Minibinder mutants against a bacterial hemerythrin-like domain-containing protein

Target sequence: MDMKTLLEHMQAHHGRCDQLYADGENFLLDEQIEEGLESIKSFLNEMERHFQMEETVLFPTFEEISGMRQGPTQVMRMEHQQMRNLLARMSEAVSSGDREEILEVGETMMILMQQHNVKEEGILYPMADQHLASYREELIERMDAVAIPA

Starting binder: MSREERREERREILEAAGASMRLVRERLREVYALEDADGADGSDPDRPRTFAEAIDKADRFLALLERVLARYR

Co-folded model of the target and the binder:
């Protein structure tokens, strides 16, 4: 069986995160508040899991094998921190039930994700597939095993 | 923190994202020019297209961002 590329695997996970937010947004706009808040909580958790997959598995392996330690992975780590600050604001709005704030922060977050994802999908992930071809299956398994405590 | 202060913080974040993407777009254009010249010998003709697609996505993002930022004026 053919295995997924790193680009395919990670792009699919970007899509899952996008869908969780979109579902939460739609529930909130339709005044299904509990379902909306639950979907947004799932989005917040899955985003942190995504960052951990990259920061603990993909980026370190790419840096070691490729030798590029002061390149695109460092930029992505910096953007992850900026995004985490915004996710924390969204988490706070979820805790207070502030639907309008969730939607406004969410709009900003989706825009940041779009620009972040362009860099990863257009540059970093293709480079990772090129440099890490023989590690692909192992890396996917390790990333799939990453869990975030509740 | 007031709602107005949170809105201003978000505006600043969006402006910084735009500045960052403009720098990345310039970097992508530089790499595209180098890869296109190398690809002209036929070694990997698909690589310049990948960078061109990334540049196009960056352009579309910046256009979207300008529209979003207009709501913050």
């Amino acid at each position: 069986m053919d295995m997924k590329t790193l680009l395919e695997h990670m792009q699919a996970h970007h899509g899952r995160c996008d869908q969780l937010y979109a579902d939460g947004e739609n529930f909130l706009l339709d005044e299904q508040i509990e379902e909306g808040l639950e979907s947004i909580k799932s989005f917040l958790n899955e985003m942190e899991r995504h960052f951990q997959m990259e920061e603990t598995v993909l980026f370190p392996t790419f840096e070691e094998i490729s030798g590029m330690r002061q390149g695109p992975t460092q930029v992505m780590r910096m953007e992850h921190q900026q995004m985490r600050n915004l996710l924390a604001r969204m988490s706070e709005a979820v805790s207070s039930g502030d639907r309008e704030e969730i939607l406004e922060v969410g709009e900003t977050m989706m825009i940041l994700m779009q620009q972040h994802n362009v860099k990863e999908e257009g540059i970093l992930y293709p480079m990772a597939d090129q440099h890490l071809a023989s590690y692909r299956e192992e890396l996917i398994e390790r990333m799939d095993a990453v869990a975030i405590p509740a | 923190m007031s709602r107005e202060e949170r809105r201003e913080e978000r505006r600043e974040i969006l402006e910084a994202a735009g500045a960052s993407m403009r720098l990345v777009r310039e970097r992508l254009r530089e790499v595209y020019a180098l890869e296109d010249a190398d690809g002209a010998d036929g070694s990997d003709p698909d690589r310049p297209r990948t960078f061109a697609e990334a540049i196009d996505k960056a352009d579309r993002f910046l256009a979207l961002l300008e529209r979003v930022l207009a709501r913050y004026r």

All structures and statements about binding on this page come from computation, and none from experiment.

The first mutant is L65→A, in the binder's second helix, where leucine only grazes target I111. It is predicted to associate less readily than its parent, the starting design, and the mutation is dropped. The model can no longer place the binder reliably on the target. So light a contact hardly explains this, but leucine may also support the packing between the binder's helices, which the much smaller alanine would leave incomplete.

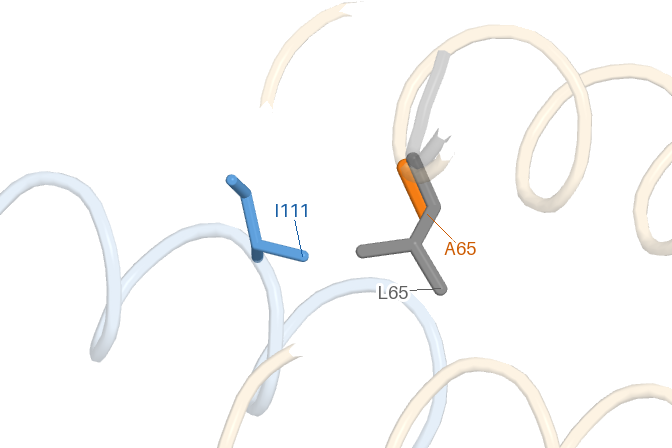
L65→A overlaid on the parent's pose beside target I111, with the old side chain in gray, the new one in orange and the target in blue. Only one of the repeated predictions is pictured each time, with dashes for its possible hydrogen bonds; only those that persist from model to model count as bonds in the text.

L14→R replaces a first-helix leucine that rests against target T108 and I111. The mutant is predicted to be a worse binder than the parent and is set aside. Its position on the target is again uncertain. The likely problem is that a long, charged side chain is costly to bury against a largely nonpolar patch.

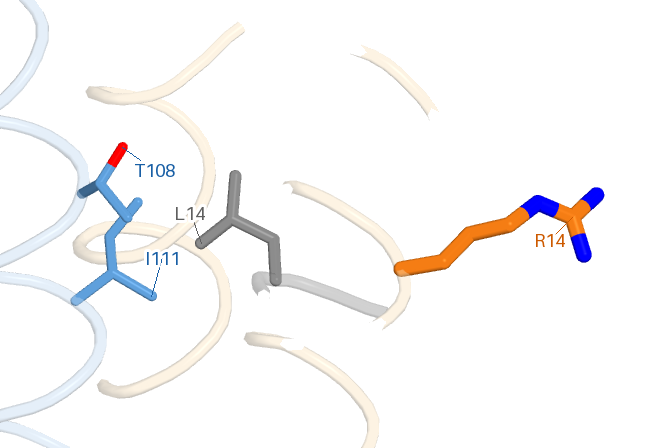
L14→R overlaid on the parent's pose, with target T108 and I111.

R47→K changes a second-helix arginine that hydrogen-bonds to target Q130. Predicted affinity shows no real departure from the parent, which stays in place. Lysine keeps the positive charge but only brushes Q130, suggesting that this hydrogen bond contributes little.

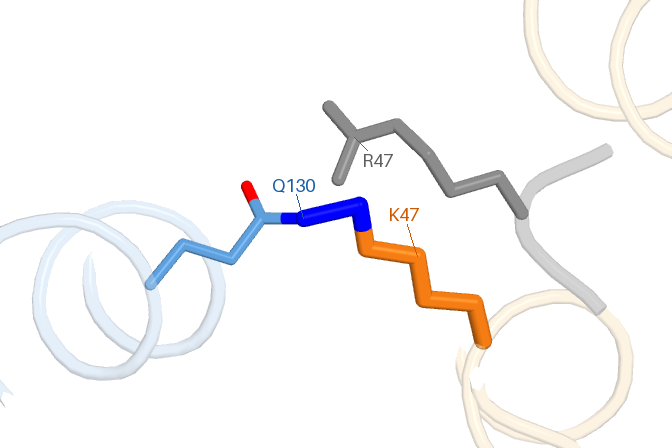
R47→K with target Q130.

I13→T alters a first-helix residue lying against target L112. In the model it behaves as a binder equivalent to the parent, and it is not kept. Threonine still packs against L112. Like isoleucine, it is beta-branched and carries a methyl group, which may be all this contact needs.

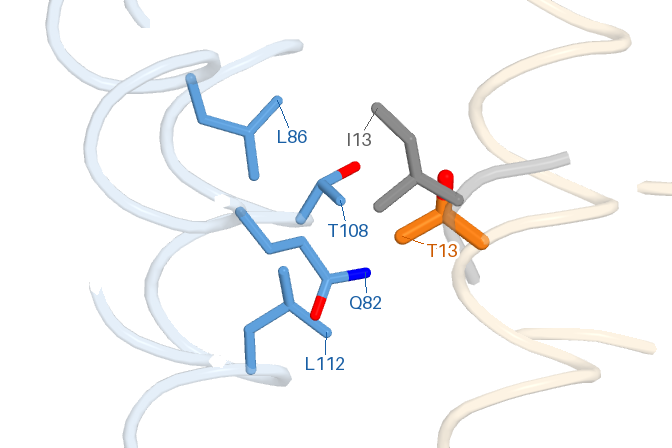
I13→T among target Q82, L86, T108 and L112.

A63→E puts a negative charge at a second-helix position with no persistent target contact. The mutant is expected to bind on a par with the parent, so alanine stays. The glutamate finds no partner on the target either, which probably explains the indifference. Elsewhere, binder A17 settles against target Q115.

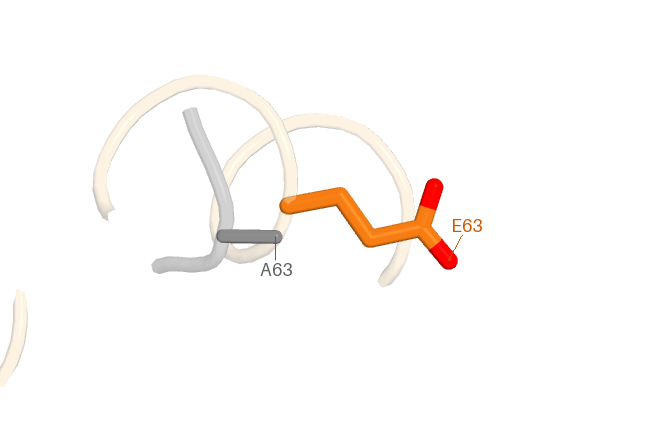
A63→E, with no target residue near enough to show.

R3→K/E9→D/S20→D changes three first-helix residues. In the parent, R3 forms a salt bridge with target D98, E9 forms one with target R89, and S20 hydrogen-bonds to target K119. In this model the combination appears to leave the binder better at binding, and it becomes the parent. K3 switches to target E100, and D9 keeps the bridge to R89. D20 forms a salt bridge with K119 and a hydrogen bond to target Q115, although it also sits near the like charge of target E79. Binder R10 loses its bridge to target E101 but packs against target T108, and binder L64 meets target I111. Giving K119 a charged partner is a plausible source of the gain, but the three mutations cannot be credited separately.

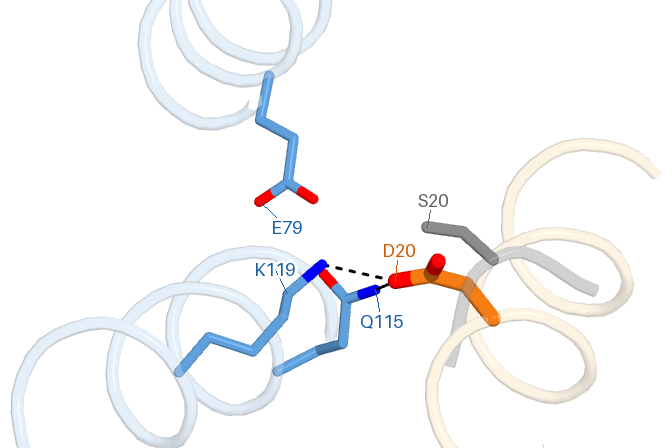
S20→D with target E79, Q115 and K119.

L64→R replaces the second-helix leucine that now leans on target I111. The mutant is predicted to associate more readily than the parent and takes its place. Arginine preserves the I111 contact and adds a hydrogen bond to target Q114, while binder I13 picks up target T108. This position probably lies at the rim of the nonpolar patch, where arginine's carbon chain can pack while its charged tip reaches polar surroundings.

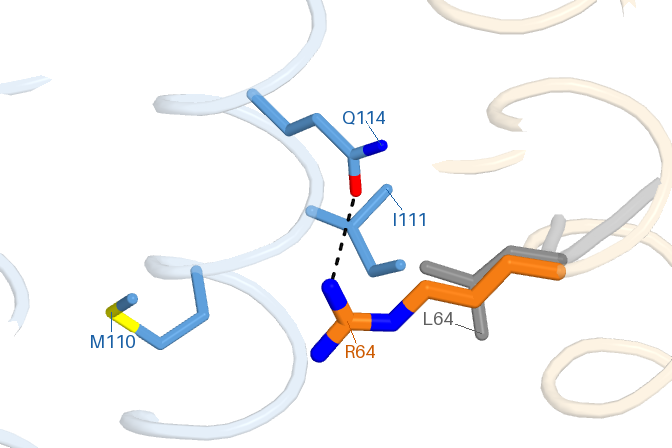
L64→R with target M110, I111 and Q114.

L65→V shortens the second-helix leucine that lightly touches target I111. It is predicted to be a far worse binder than the parent and is discarded. Valine touches I111 just as lightly, and the only other change is the loss of a like-charge approach between binder R10 and target R89, so the contacts do not explain the drop. With both alanine and valine faring poorly, the position seems to need leucine's length, perhaps to hold the binder's own shape.

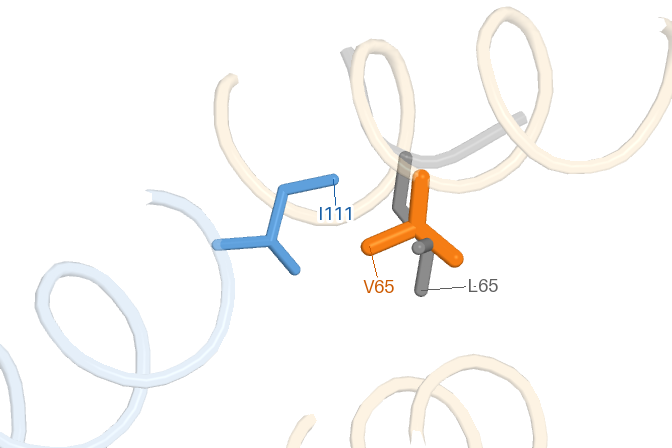
L65→V beside target I111.

R27→Y changes a first-helix arginine that has no lasting contact with the target. Predicted affinity improves over the parent, and the tyrosine is carried forward. Its ring packs against target I123. Binder R64 also packs against target Q114, while binder K57 loses its contact with target V118. An aromatic ring probably covers the nonpolar I123 better than a flexible, charged arginine can.

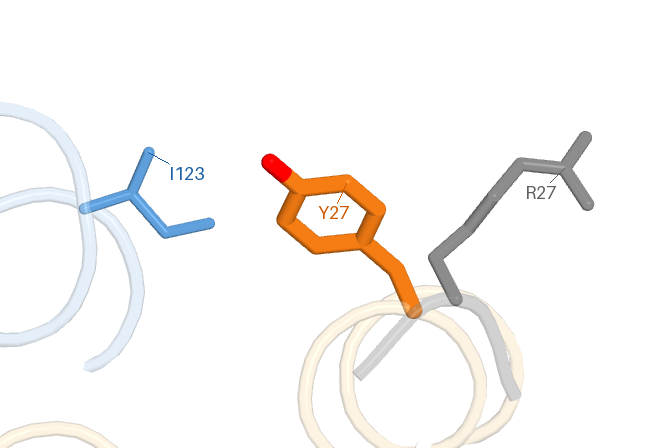
R27→Y with target I123.

L23→G/D56→A trims one side chain in each binder helix, neither of them in regular contact with the target. The mutant behaves in the model as an improved binder and becomes the parent. The new residues do not engage the target either, and binder R64 stops packing against target Q114. The contacts offer no reason for the gain, which cannot be assigned to either mutation alone.

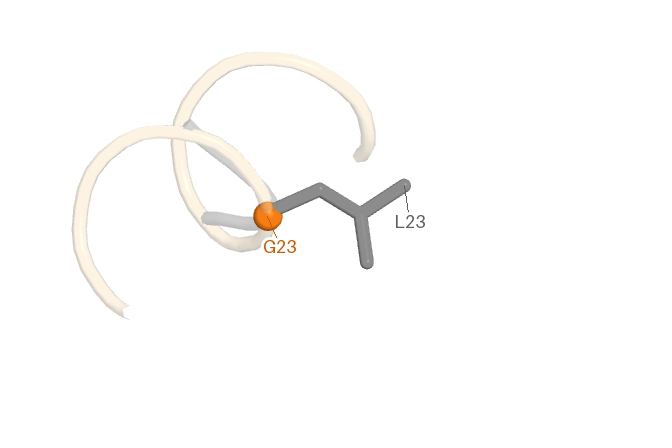
L23→G, with no target residue within drawing range.

A17→M/M21→V/A54→E alters both helices. In the first, A17 sits just within reach of target I111, L112 and Q115, and M21 packs against target Q115 and V118. In the second, A54 lies against target G122. The mutant is expected to bind far more weakly than the parent and is dropped. No dependable binding pose emerges. Methionine may crowd the tight space at 17, valine may fall short at 21, and glutamate may force bulk and charge against the target backbone. Any or all of these could be responsible.

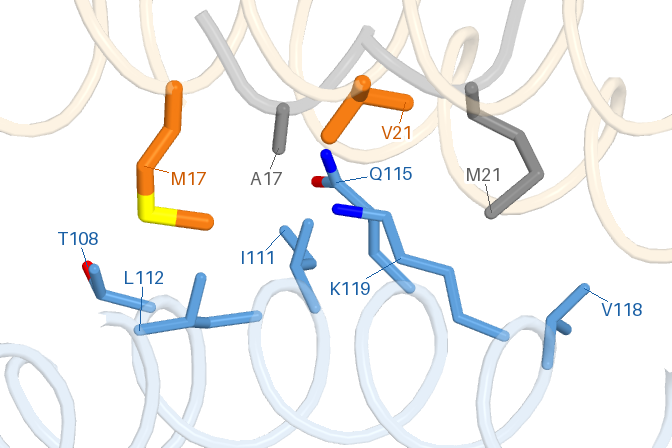
A17→M and M21→V with target T108, I111, L112, Q115, V118 and K119.

F51→L/L62→F/A63→E changes three second-helix residues, none of which touches the target consistently. In this model the set appears to leave the binder far better at binding, and all three mutations pass into the new parent. L51 makes faint contact with target G122, while F62 and E63 stay clear of the target. Binder L28 now packs against G122, and binder R47 hydrogen-bonds to the G122 backbone and lies against target P126. Binder R64 loses its hydrogen bond to target Q114. Repacking within the binder may seat it more closely around G122. A63→E made little difference alone in an earlier parent, which points toward the other two mutations without singling out either.

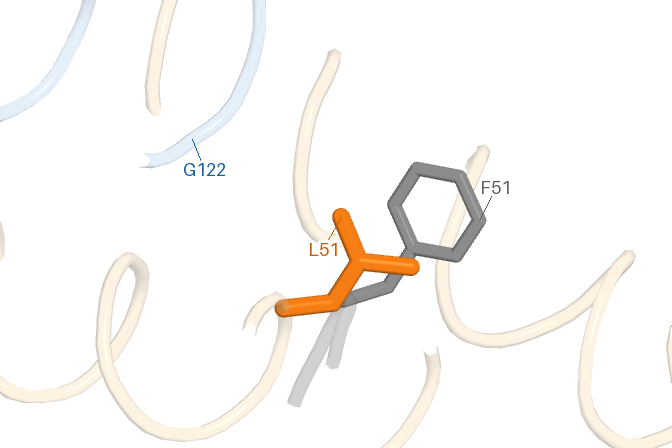
F51→L beside target G122.

L14→I/V31→L/L34→A makes three nonpolar substitutions in the first helix. L14 packs against target T108 and I111, whereas V31 and L34 have no stable target contact. The mutant is predicted to associate far less readily than the parent and is not kept. The model finds no convincing placement for it. A changed shape at 14 could disturb the interface, or the changes at 31 and 34 could disturb the binder's fold, and this mutant alone cannot tell these apart.

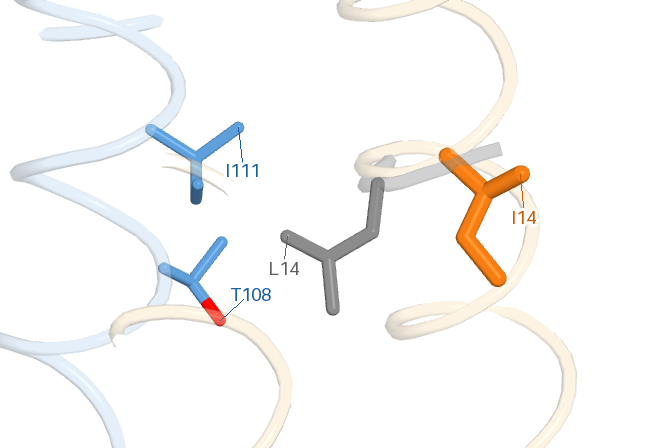
L14→I overlaid on the parent's pose, with target T108 and I111.

L14→I/T50→I/E66→D combines the same replacement of the leucine on target T108 and I111 with two second-helix mutations. T50 rests on target L7, and E66 has no regular target partner. The mutant is predicted to be about as good a binder as the parent, which is retained. I14 keeps T108 but loses I111, I50 still packs against L7, and D66 stays away from the target. Binder R64 regains its packing and hydrogen bond with target Q114, while binder L28 and R47 lose their contacts in the region of target G122 and P126. These shifts may roughly cancel. Since isoleucine is tolerated at 14 here, the previous drop more likely involves V31→L, L34→A or both.

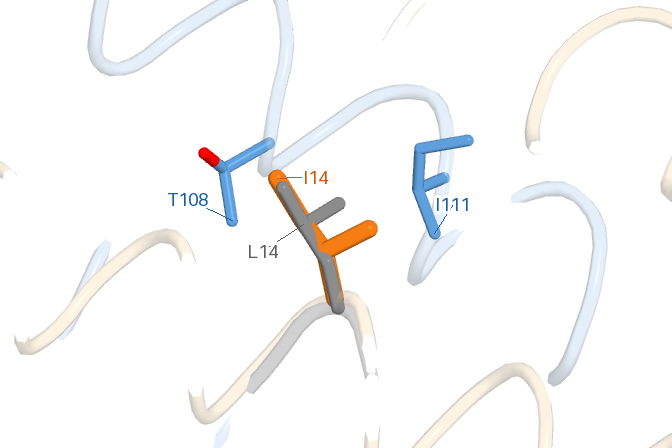
L14→I with target T108 and I111.

A19→E/E26→A adds one negative charge to the first helix and removes another, both at positions that do not normally meet the target. Predicted affinity is essentially that of the parent, and neither mutation is adopted. The new side chains remain out of contact, so little effect is unsurprising. The salt bridge between binder K3 and target E100 reappears, without evident benefit.

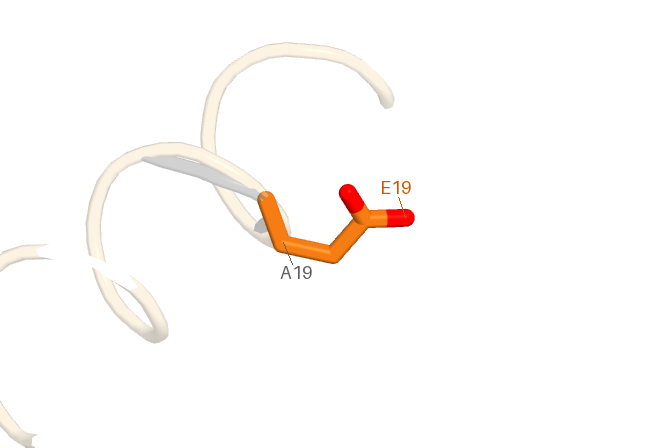
A19→E, with no target residue close enough to appear.

E26→A/S43→A places alanine at one position in the first helix and one in the binder's loop, where neither original residue holds a target contact. In the model it behaves as a binder equivalent to the parent, which again stands. Neither alanine engages the target, and these side chains seem to matter little to the interface.

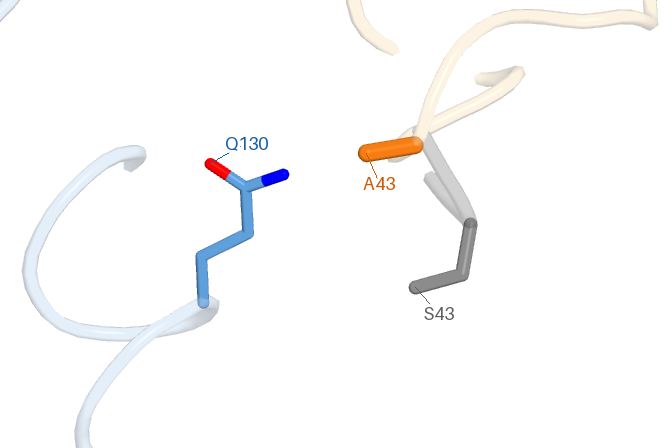
S43→A with target Q130.

The best design overall is the parent established by F51→L/L62→F/A63→E, which also carries R3→K/E9→D/S20→D, L64→R, R27→Y and L23→G/D56→A. It is predicted to bind far better than the starting design, with a confidently modelled interface.

Final binder: MSKEERREDRREILEAAGADMRGVREYLREVYALEDADGADGSDPDRPRTLAEAIAKADRFFERLERVLARYR

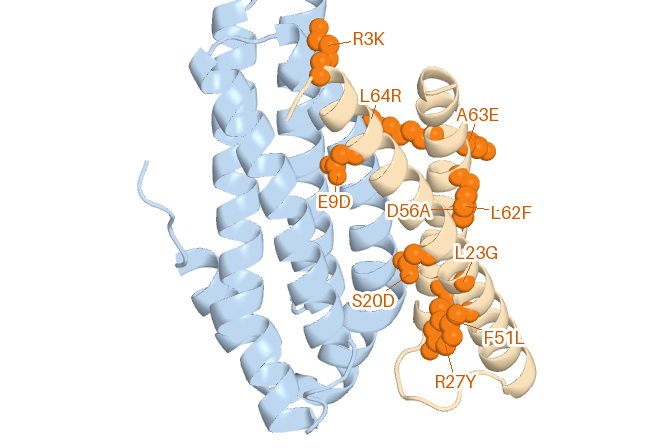
The final complex, with the target in pale blue, the binder in pale orange and side chains that differ from the start as orange spheres.

The predictions favor a binder that covers the target's helical face from T108 to I123 with largely nonpolar side chains. Target I111 is the center, met by binder L14, F61, L65, V68 and the stem of R64. Position 14 suits leucine and can tolerate isoleucine, while 13, against target T108 and L112, accepts isoleucine or threonine. Further along, binder M21 covers target Q115 and V118, and V24 lies against target K119. An aromatic ring at 27 joins L28 on target I123, and binder R47 reaches target G122 and P126.

Around this strip, the favored design matches the target's charges. Acidic residues at binder 9 and 20 pair with target R89 and K119, while binder R6, R10, K57 and R71 pair with target E101, E104, E121 and E107. Arginine is favored over leucine at 64, on the apparent rim of the patch.

The predictions argue against arginine at binder 14 and against shortening L65. More tentatively, because these were changed only in groups, they favor leaving A17, M21, A54, V31 and L34 alone. Positions with little or no target contact still deserve attention: changes at 19, 26 and 43 make little difference, but the largest predicted gain comes with L51 and F62, which probably act through the binder's own packing.